Shaping a minibinder for a DUF1642 domain-containing protein

The starting design is a helical minibinder of 91 residues with no settled position on its target, a DUF1642 domain-containing protein. All structures and binding effects here are computed estimates, and none has been tested by experiment.

Target sequence: MKIEEYELGQKVSLYGIIEEINIEDIYDKENTTTLSIKTVTGKIHVNPKWEEVKLDQPKPVVPQCAIDWVDNSRERDYEFDEWFDPDNQPLEVYKWLNCKNKRQADINALALVTLIVNGPDAVTVEKEKLYTVEIPNPNGSLFKRFVLCKYNDNGVFINCINDHSWKIRDKFQLTESEIRKDFDWAWQFAKEVTE

Starting binder: DDDDDDDDESDAEYNARVRAKIQKLLRQLRAADDPDAAEEIFQEMVDILMPWAIRNGNKRLLKFLNYLQRKPPQRSRVLLILFIEQFPASL

The predicted pose of the binder on its target:
């Protein structure tokens, strides 16, 4: 870029690497966090509450179904018209590429291109969100809960349990599609499993 | 004979020149608001990237560039810009 192309008031960005994250008061993280950022000219210290810090562009995010499809289709040596032909796409890949948000659909298409051109190491695999579902019991057995669970490939069932640590068990952690298939009415009670 | 320095350019020197040229054109393309100017810049980027993909044996990038040339021009330009931004280390 020529020097003459710089203009007073231009917005610019500088790159750095976060080397340290210091939190002086764990109970007041917002006000007491300092990032130590190494730049080409030295180390700077910023509080992201007061100074705008943007992370560098992350790797594009793809679902596991896209990974599986590209791996299984690699030997077919598709042209890109064939990769984007709905007749060649698994249903879940098609839905991902044609989601309702048009901007997101474009981002997803580019993530697929990156996966194809640069390989799986160039992308991040999206973790599918998991949920627990407890059906309200207003007449209140204090020790019995009605919850959704899964058994292998046999689908989702309502189970009656008295276990207080049920939420951490895999059989009670369901995807949105698993819940909505036969229990769409229960989706309103779903709570995201957080790590 | 030392008169073929451009033809004897190392892969590293060639890649550095391509990266510099593409980054300059990318800035110009982002700034362009005239569709004809944007198309001219896009085509220049493709003309540089096609031989680069061939020289590096990047068959999939070559297929992507050919695909972009068959799509509506505004769509192709957006896809190329975002692809380059998503994986700048490959340039």
């Amino acid at each position: 870029m020529k020097i003459e192309e710089y203009e007073l008031g231009q917005k610019v960005s500088l790159y750095g690497i976060i080397e340290e994250i210091n939190i002086e008061d764990i109970y007041d993280k917002e006000n007491t966090t300092t990032l130590s950022i190494k730049t080409v000219t030295g180390k700077i210290h910023v509080n992201p509450k007061w100074e705008e810090v943007k992370l560098d562009q992350p790797k594009p995010v793809v679902p596991q179904c896209a990974i599986d499809w590209v791996d299984n289709s690699r030997e077919r040596d598709y042209e890109f018209d064939e990769w984007f032909d709905p007749d060649n796409q698994p249903l879940e890949v098609y839905k991902w590429l044609n989601c309702k948000n048009k901007r997101q659909a474009d981002i997803n298409a580019l993530a697929l291109v990156t996966l194809i051109v640069n390989g799986p190491d160039a992308v991040t695999v999206e973790k599918e969100k998991l949920y627990t579902v407890e059906i309200p019991n207003p007449n209140g057995s204090l020790f019995k809960r009605f919850v959704l669970c899964k058994y292998n490939d046999n689908g989702v069932f309502i189970n009656c349990i008295n276990d207080h640590s049920w939420k951490i068990r895999d059989k009670f952690q369901l995807t949105e599609s698993e819940i909505r298939k036969d229990f769409d009415w229960a989706w309103q009670f779903a709570k995201e499993v957080t790590e | 004979d030392d008169d073929d320095d451009d033809d004897d350019e190392s892969d590293a020197e060639y890649n550095a020149r391509v990266r510099a040229k593409i980054q300059k054109l990318l800035r110009q393309l982002r700034a362009a608001d005239d569709p004809d100017a944007a198309e001219e810049i896009f085509q220049e980027m493709v003309d540089i990237l096609m031989p680069w993909a061939i020289r590096n044996g990047n068959k999939r990038l070559l297929k992507f560039l050919n695909y972009l040339q068959r799509k509506p021009p505004q769509r192709s330009r957006v896809l190329l810009i975002l692809f380059i931004e998503q994986f700048p280390a490959s340039l």

Each candidate makes substitutions in the current lead, the best binder so far.

Would changing arginine 70 to isoleucine in helix 3 and phenylalanine 83 to alanine in helix 4 disrupt binding? Result: Yes, predicted binding weakens, and the starting design stays. Neither version docks reliably, so contacts cannot explain why.

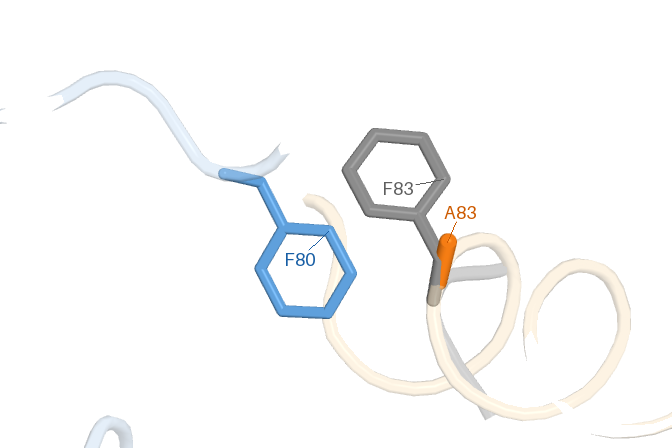
Phenylalanine 83 to alanine, overlaid near target Phe80, with the old side chain gray, the new one orange and target residues blue. Here and below, any dashes link polar atoms that lie close in one sampled model; the discussion ignores those that don't recur across predictions.

With arginine 27 to isoleucine in helix 1 and tyrosine 67 to aspartate in helix 3, does the candidate match, exceed or fall short of the current lead? Result: It falls short in the prediction and is dropped. Again there is no dependable interface to interpret.

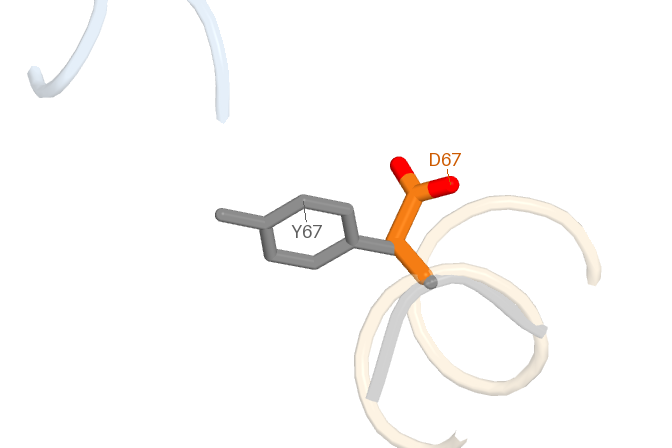
Tyrosine 67 to aspartate, overlaid, with no target residue near enough to draw.

Is binding better after changing lysine 71 to histidine, in the loop following helix 3? Result: Yes, it is predicted to be better, and this becomes the current lead. The binder now takes a definite position, with His71 hydrogen bonding to target Asp81. Histidine is shorter and less flexible than lysine, which may help fix the loop against that carboxylate.

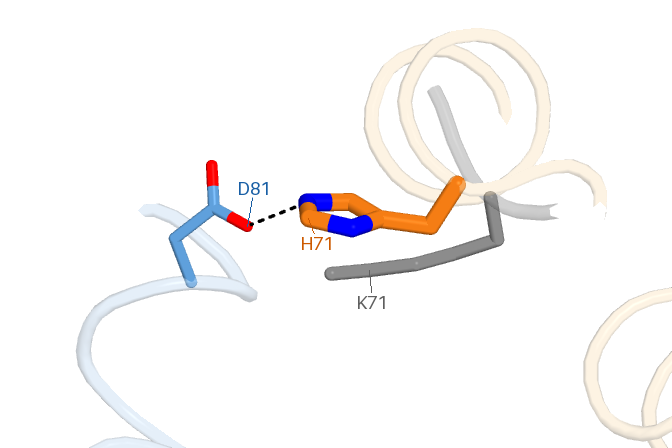
Lysine 71 to histidine, beside target Asp81.

Binder Arg60 lies against target Ile116, Val117 and the similarly charged Arg74. Binder Tyr67 covers target Phe80, Asp81 and Phe84, while Gln86 in helix 4 meets target Pro60. Which way does binding move with arginine 60 to glutamine, tyrosine 67 to phenylalanine and glutamine 86 to arginine?

Result: Upward in the model, and all three are kept. Gln60 still meets target Ile116 and Val117, Phe67 keeps the tyrosine's partners, and Arg86 only grazes target Gln57 and Ile107. Binder Phe83 loses target Val117. Relief of charge repulsion at position 60 is a plausible cause, though no substitution is isolated.

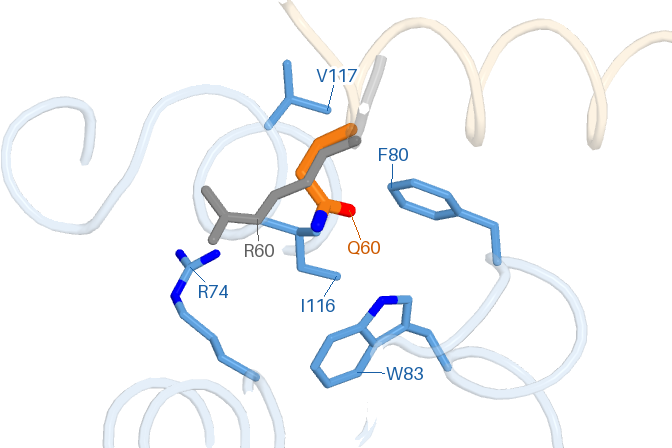
Arginine 60 to glutamine, among target Arg74, Trp83, Ile116 and Val117.

Binder Lys63 forms a salt bridge with target Asp77, hydrogen bonds to the backbone of Asp77 and Tyr78, and rests on Glu79 and Phe80. Binder Leu82 meets target Asp106 and Leu110, and binder Glu85 brushes target Gln57. True or false: lysine 63 to methionine, leucine 82 to methionine and glutamate 85 to aspartate would favor binding?

Result: False; predicted binding is far worse, and the candidate is discarded. It no longer docks reliably, perhaps because methionine cannot replace the lysine's charge and hydrogen bonds.

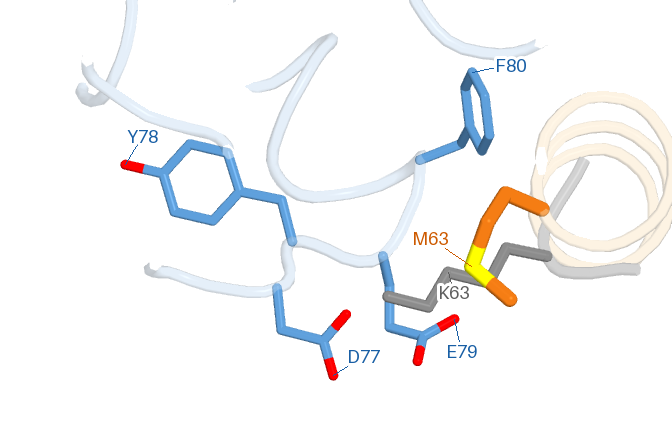
Lysine 63 to methionine, overlaid near target Asp77, Tyr78, Glu79 and Phe80.

Binder Gln60 touches target Ile116 and Val117, binder Arg86 skims target Gln57 and Ile107, and binder Ser90 hydrogen bonds to target Asn118. How do glutamine 60 to tyrosine, arginine 86 to glutamine and serine 90 to asparagine affect affinity?

Result: Computed affinity is about the same, so the current lead stands. Tyr60 reaches target Arg74, Trp83 and Ile116, Gln86 meets target Leu110, and Asn90 keeps the hydrogen bond. Binder Lys63 trades its backbone bond to target Asp77 for a salt bridge with Glu79. Gains and losses may cancel.

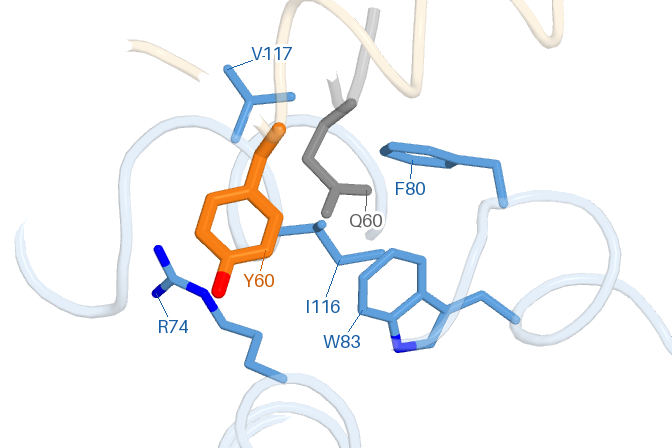
Glutamine 60 to tyrosine, among target Arg74, Trp83, Ile116 and Val117.

Next to Gln60 and its hydrophobic partners, binder Leu61 lightly touches target Val117, while Pro88 in helix 4 has no lasting contact. Would glutamine 60 to glutamate, leucine 61 to valine and proline 88 to glutamate disrupt binding?

Result: Yes, severely in the model, and none is kept. The binder loses its defined placement. A charge beside hydrophobic side chains may be costly, and valine tends to suit helices less well than leucine.

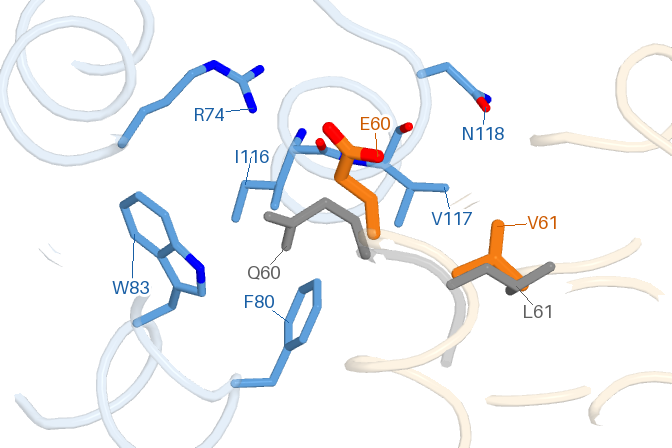
Glutamine 60 to glutamate and leucine 61 to valine, overlaid near target Arg74, Ile116 and Val117.

With only proline 88 to glutamine, at that same noncontacting position, does binding match, exceed or fall short of the current lead's? Result: It is predicted to fall short, so proline stays. Gln88 finds no steady partner either. Binder Phe83 and Arg86 gain contact with target Val117 and Pro60, respectively, which does not explain the decline.

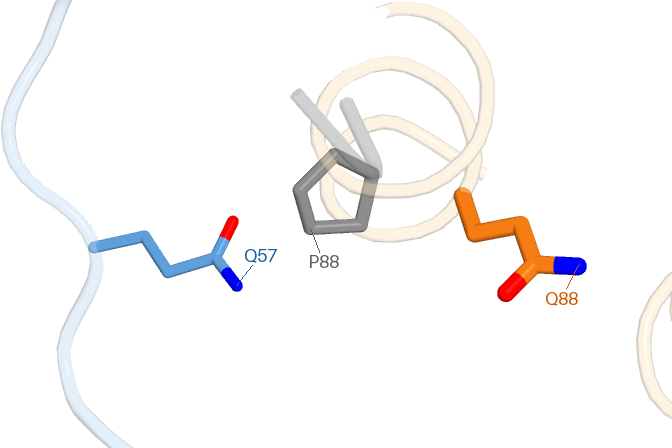
Proline 88 to glutamine, near target Gln57.

Binder Phe64 sits against target Phe80 and Val113, binder Arg70 forms a salt bridge with target Asp81, and binder Val78 just reaches target Asp106. Is binding better after phenylalanine 64 to leucine, arginine 70 to lysine and valine 78 to leucine?

Result: No, it is predicted to be worse, and the candidate is dropped. All three keep their partners, Leu78 more closely, and binder Arg86 gains target Pro58 and Pro60. The contacts offer no clear cause, though leucine may fill the space at position 64 less well than a ring.

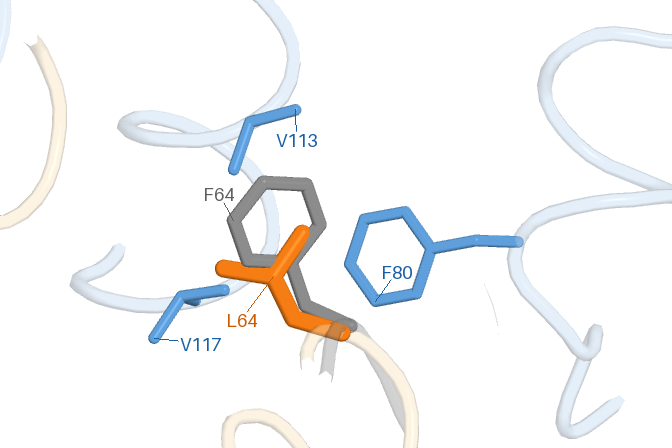
Phenylalanine 64 to leucine, beside target Phe80, Val113 and Val117.

Binder Leu82 rests on target Asp106 and Leu110, whereas binder Leu62 and Pro88 have no regular partner. In which direction do leucine 62 to lysine, leucine 82 to methionine and proline 88 to isoleucine move binding?

Result: Upward; modelled binding improves, and all three carry forward. Met82 adds target Ile107, while binder Arg86 hydrogen bonds to the backbone of target Pro58 and leans on Pro60. Lys62 and Ile88 stay off the interface. Flexible methionine may fit this patch better, and its presence here suggests it was not the sole cause of the earlier loss of docking.

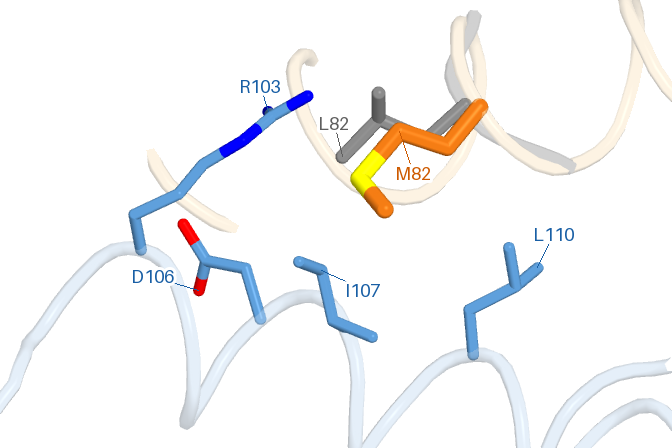
Leucine 82 to methionine, among target Arg103, Asp106, Ile107 and Leu110.

Asp2, in the binder's acidic tail, makes no lasting target contact. True or false: aspartate 2 to asparagine would favor binding? Result: False; predicted binding is essentially unaffected, and aspartate stays. Asn2 is equally unengaged, probably too remote to matter.

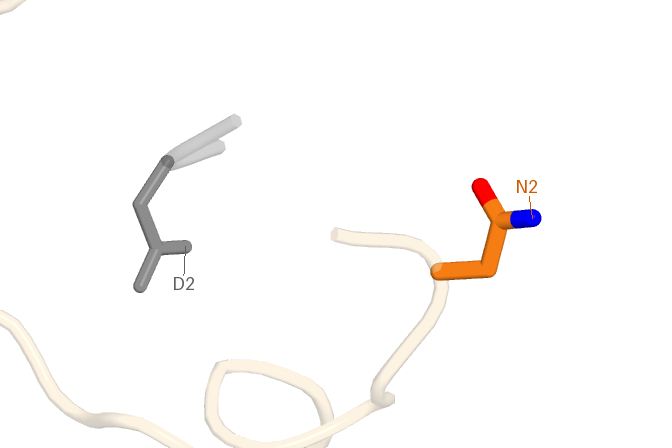
Aspartate 2 to asparagine, overlaid, with no target residue near enough to draw.

Binder Asp3 has no steady partner, Gln60 touches target Ile116 and Val117, and binder Arg86 holds target Pro58 and Pro60. What do aspartate 3 to serine, glutamine 60 to tyrosine and arginine 86 to methionine do to affinity?

Result: Expected affinity decreases, and the current lead stands. Ser3 stays free, and Tyr60 adds target Arg74. Met86 lies on target Pro60 and Leu110 but cannot donate arginine's hydrogen bond, a possible reason for the drop.

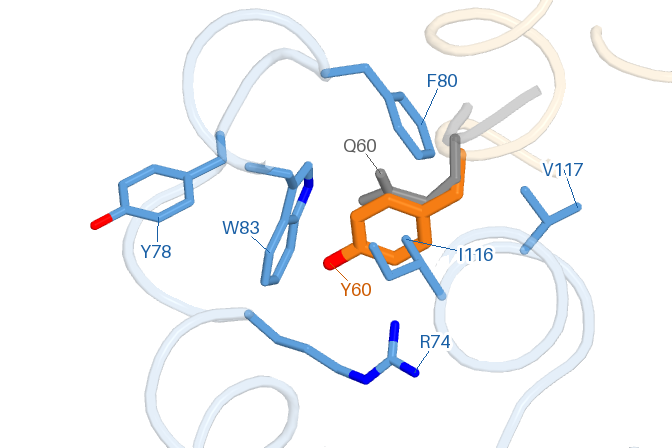
Glutamine 60 to tyrosine, near target Arg74, Tyr78, Trp83, Ile116 and Val117.

Binder Met82 spans target Asp106, Ile107 and Leu110, binder Phe83 meets target Leu110 and Val113, and Gln60 sits as before. Would glutamine 60 to leucine, methionine 82 to glycine and phenylalanine 83 to leucine disrupt binding?

Result: Yes, predicted binding falls sharply, and the candidate is discarded. Leu60 adds target Trp83, but Gly82 scarcely reaches target Leu110, Leu83 retains only target Val113, and binder Val78 leaves target Asp106. Helix 4 probably loses too much hydrophobic surface, and glycine may also loosen it.

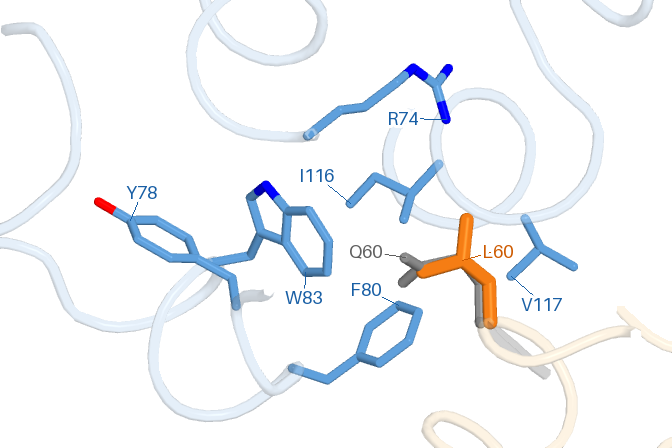
Glutamine 60 to leucine, near target Arg74, Phe80, Trp83, Ile116 and Val117.

Binder Val78 touches target Asp106, while the binder's loop residue Pro73 and its Ser90 now have no stable contacts. With proline 73 to asparagine, valine 78 to arginine and serine 90 to asparagine, does the candidate match, exceed or fall short of the current lead?

Result: It exceeds it in predicted binding and takes its place. Arg78 forms a salt bridge with target Asp106, and neither asparagine finds a steady partner. The charge pair is the likeliest contributor, though it is not tested alone.

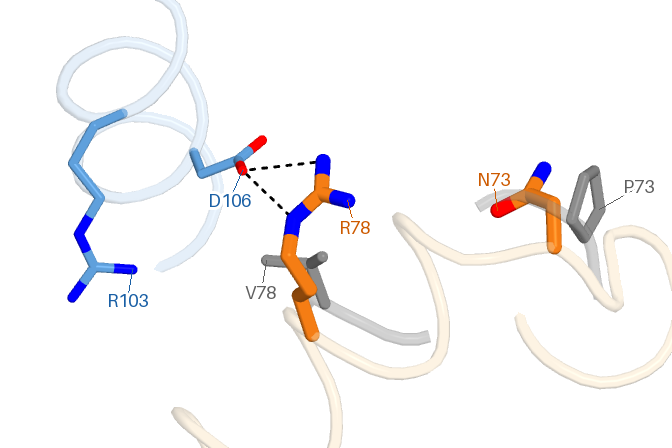
Valine 78 to arginine and proline 73 to asparagine, with target Arg103 and Asp106.

Binder Gln60 still meets target Ile116 and Val117, and Arg75 in helix 4 has its own salt bridge to target Asp106. Is binding better after glutamine 60 to leucine and arginine 75 to alanine?

Result: Yes, better in the model, and both are kept. Leu60 covers target Trp83, Ile116 and Val117, while Ala75 makes no lasting contact. Binder Leu79 gains target Val113 and binder Arg86 gains target Leu110, though binder Phe83 leaves target Val117. Leucine plausibly suits the hydrophobic patch, and Arg78 may make the lost bridge dispensable. This suggests that the earlier Leu60 candidate suffered from its accompanying substitutions.

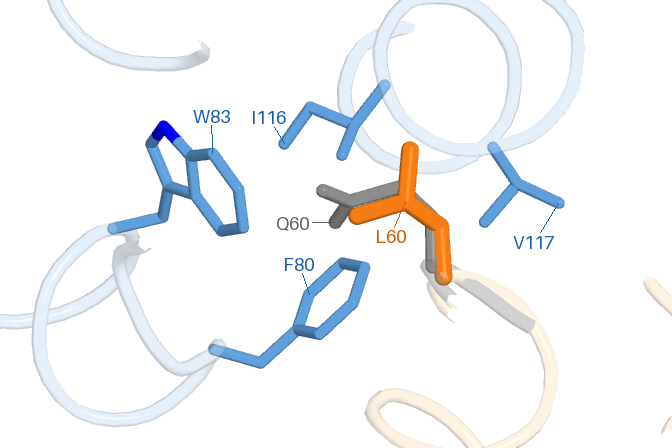
Glutamine 60 to leucine, among target Phe80, Trp83, Ile116 and Val117.

Binder Lys63 pairs with target Asp77, bonds to the Tyr78 backbone and lies along Glu79 and Phe80. Binder Arg78 pairs with target Asp106 close to the positive Lys102, and binder Asn90 grazes target Gln57. Which way does binding move with lysine 63 to isoleucine, arginine 78 to aspartate and asparagine 90 to serine?

Result: Steeply downward in the prediction, and none is kept. No reliable docking remains, probably because both salt bridges are removed and an acid would face target Asp106.

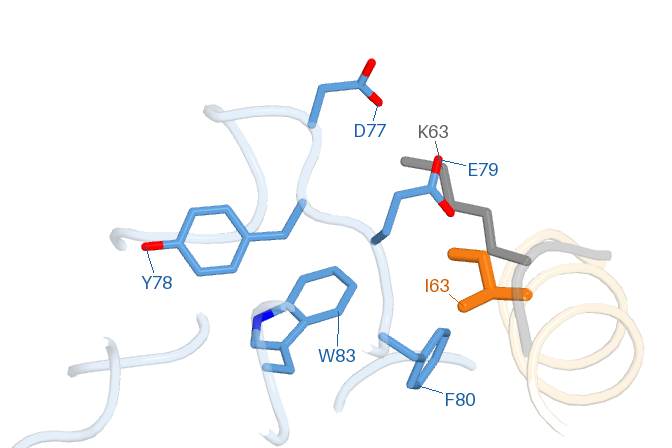
Lysine 63 to isoleucine, overlaid near target Asp77, Tyr78, Glu79 and Phe80.

The best design overall is therefore the one that introduces Leu60 with Ala75, and it is predicted to bind far better than the start.

Final binder: DDDDDDDDESDAEYNARVRAKIQKLLRQLRAADDPDAAEEIFQEMVDILMPWAIRNGNKLLKKFLNFLQRHPNQASRRLLIMFIERFIANL

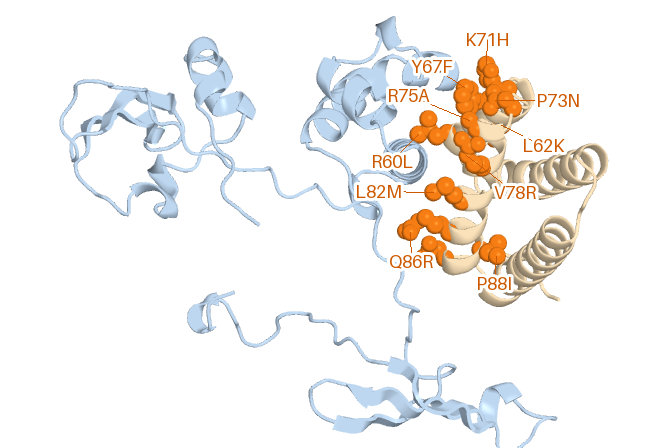
The whole final complex, with the target pale blue, the binder pale orange and side chains that differ from the start as orange spheres.

The predictions favor a hydrophobic face built from two binder helices. On helix 3, Leu60 covers target Trp83, Ile116 and Val117, while aromatic Phe64 and Phe67 share target Phe80 and reach Val113 and Phe84. On helix 4, bulky Leu79, Met82 and Phe83 gather around target Leu110.

Around that face, the models favor positive charges and hydrogen bond donors: Lys59 and Lys63 for target Asp77, Arg70 and His71 for target Asp81, Arg78 for target Asp106, and Arg86 for the backbone of target Pro58. Of these, only His71 is tested alone. With that caution, the predictions argue against a charge at binder position 60, a nonpolar residue at 63, an acid at 78 and smaller side chains at 64, 82 and 83.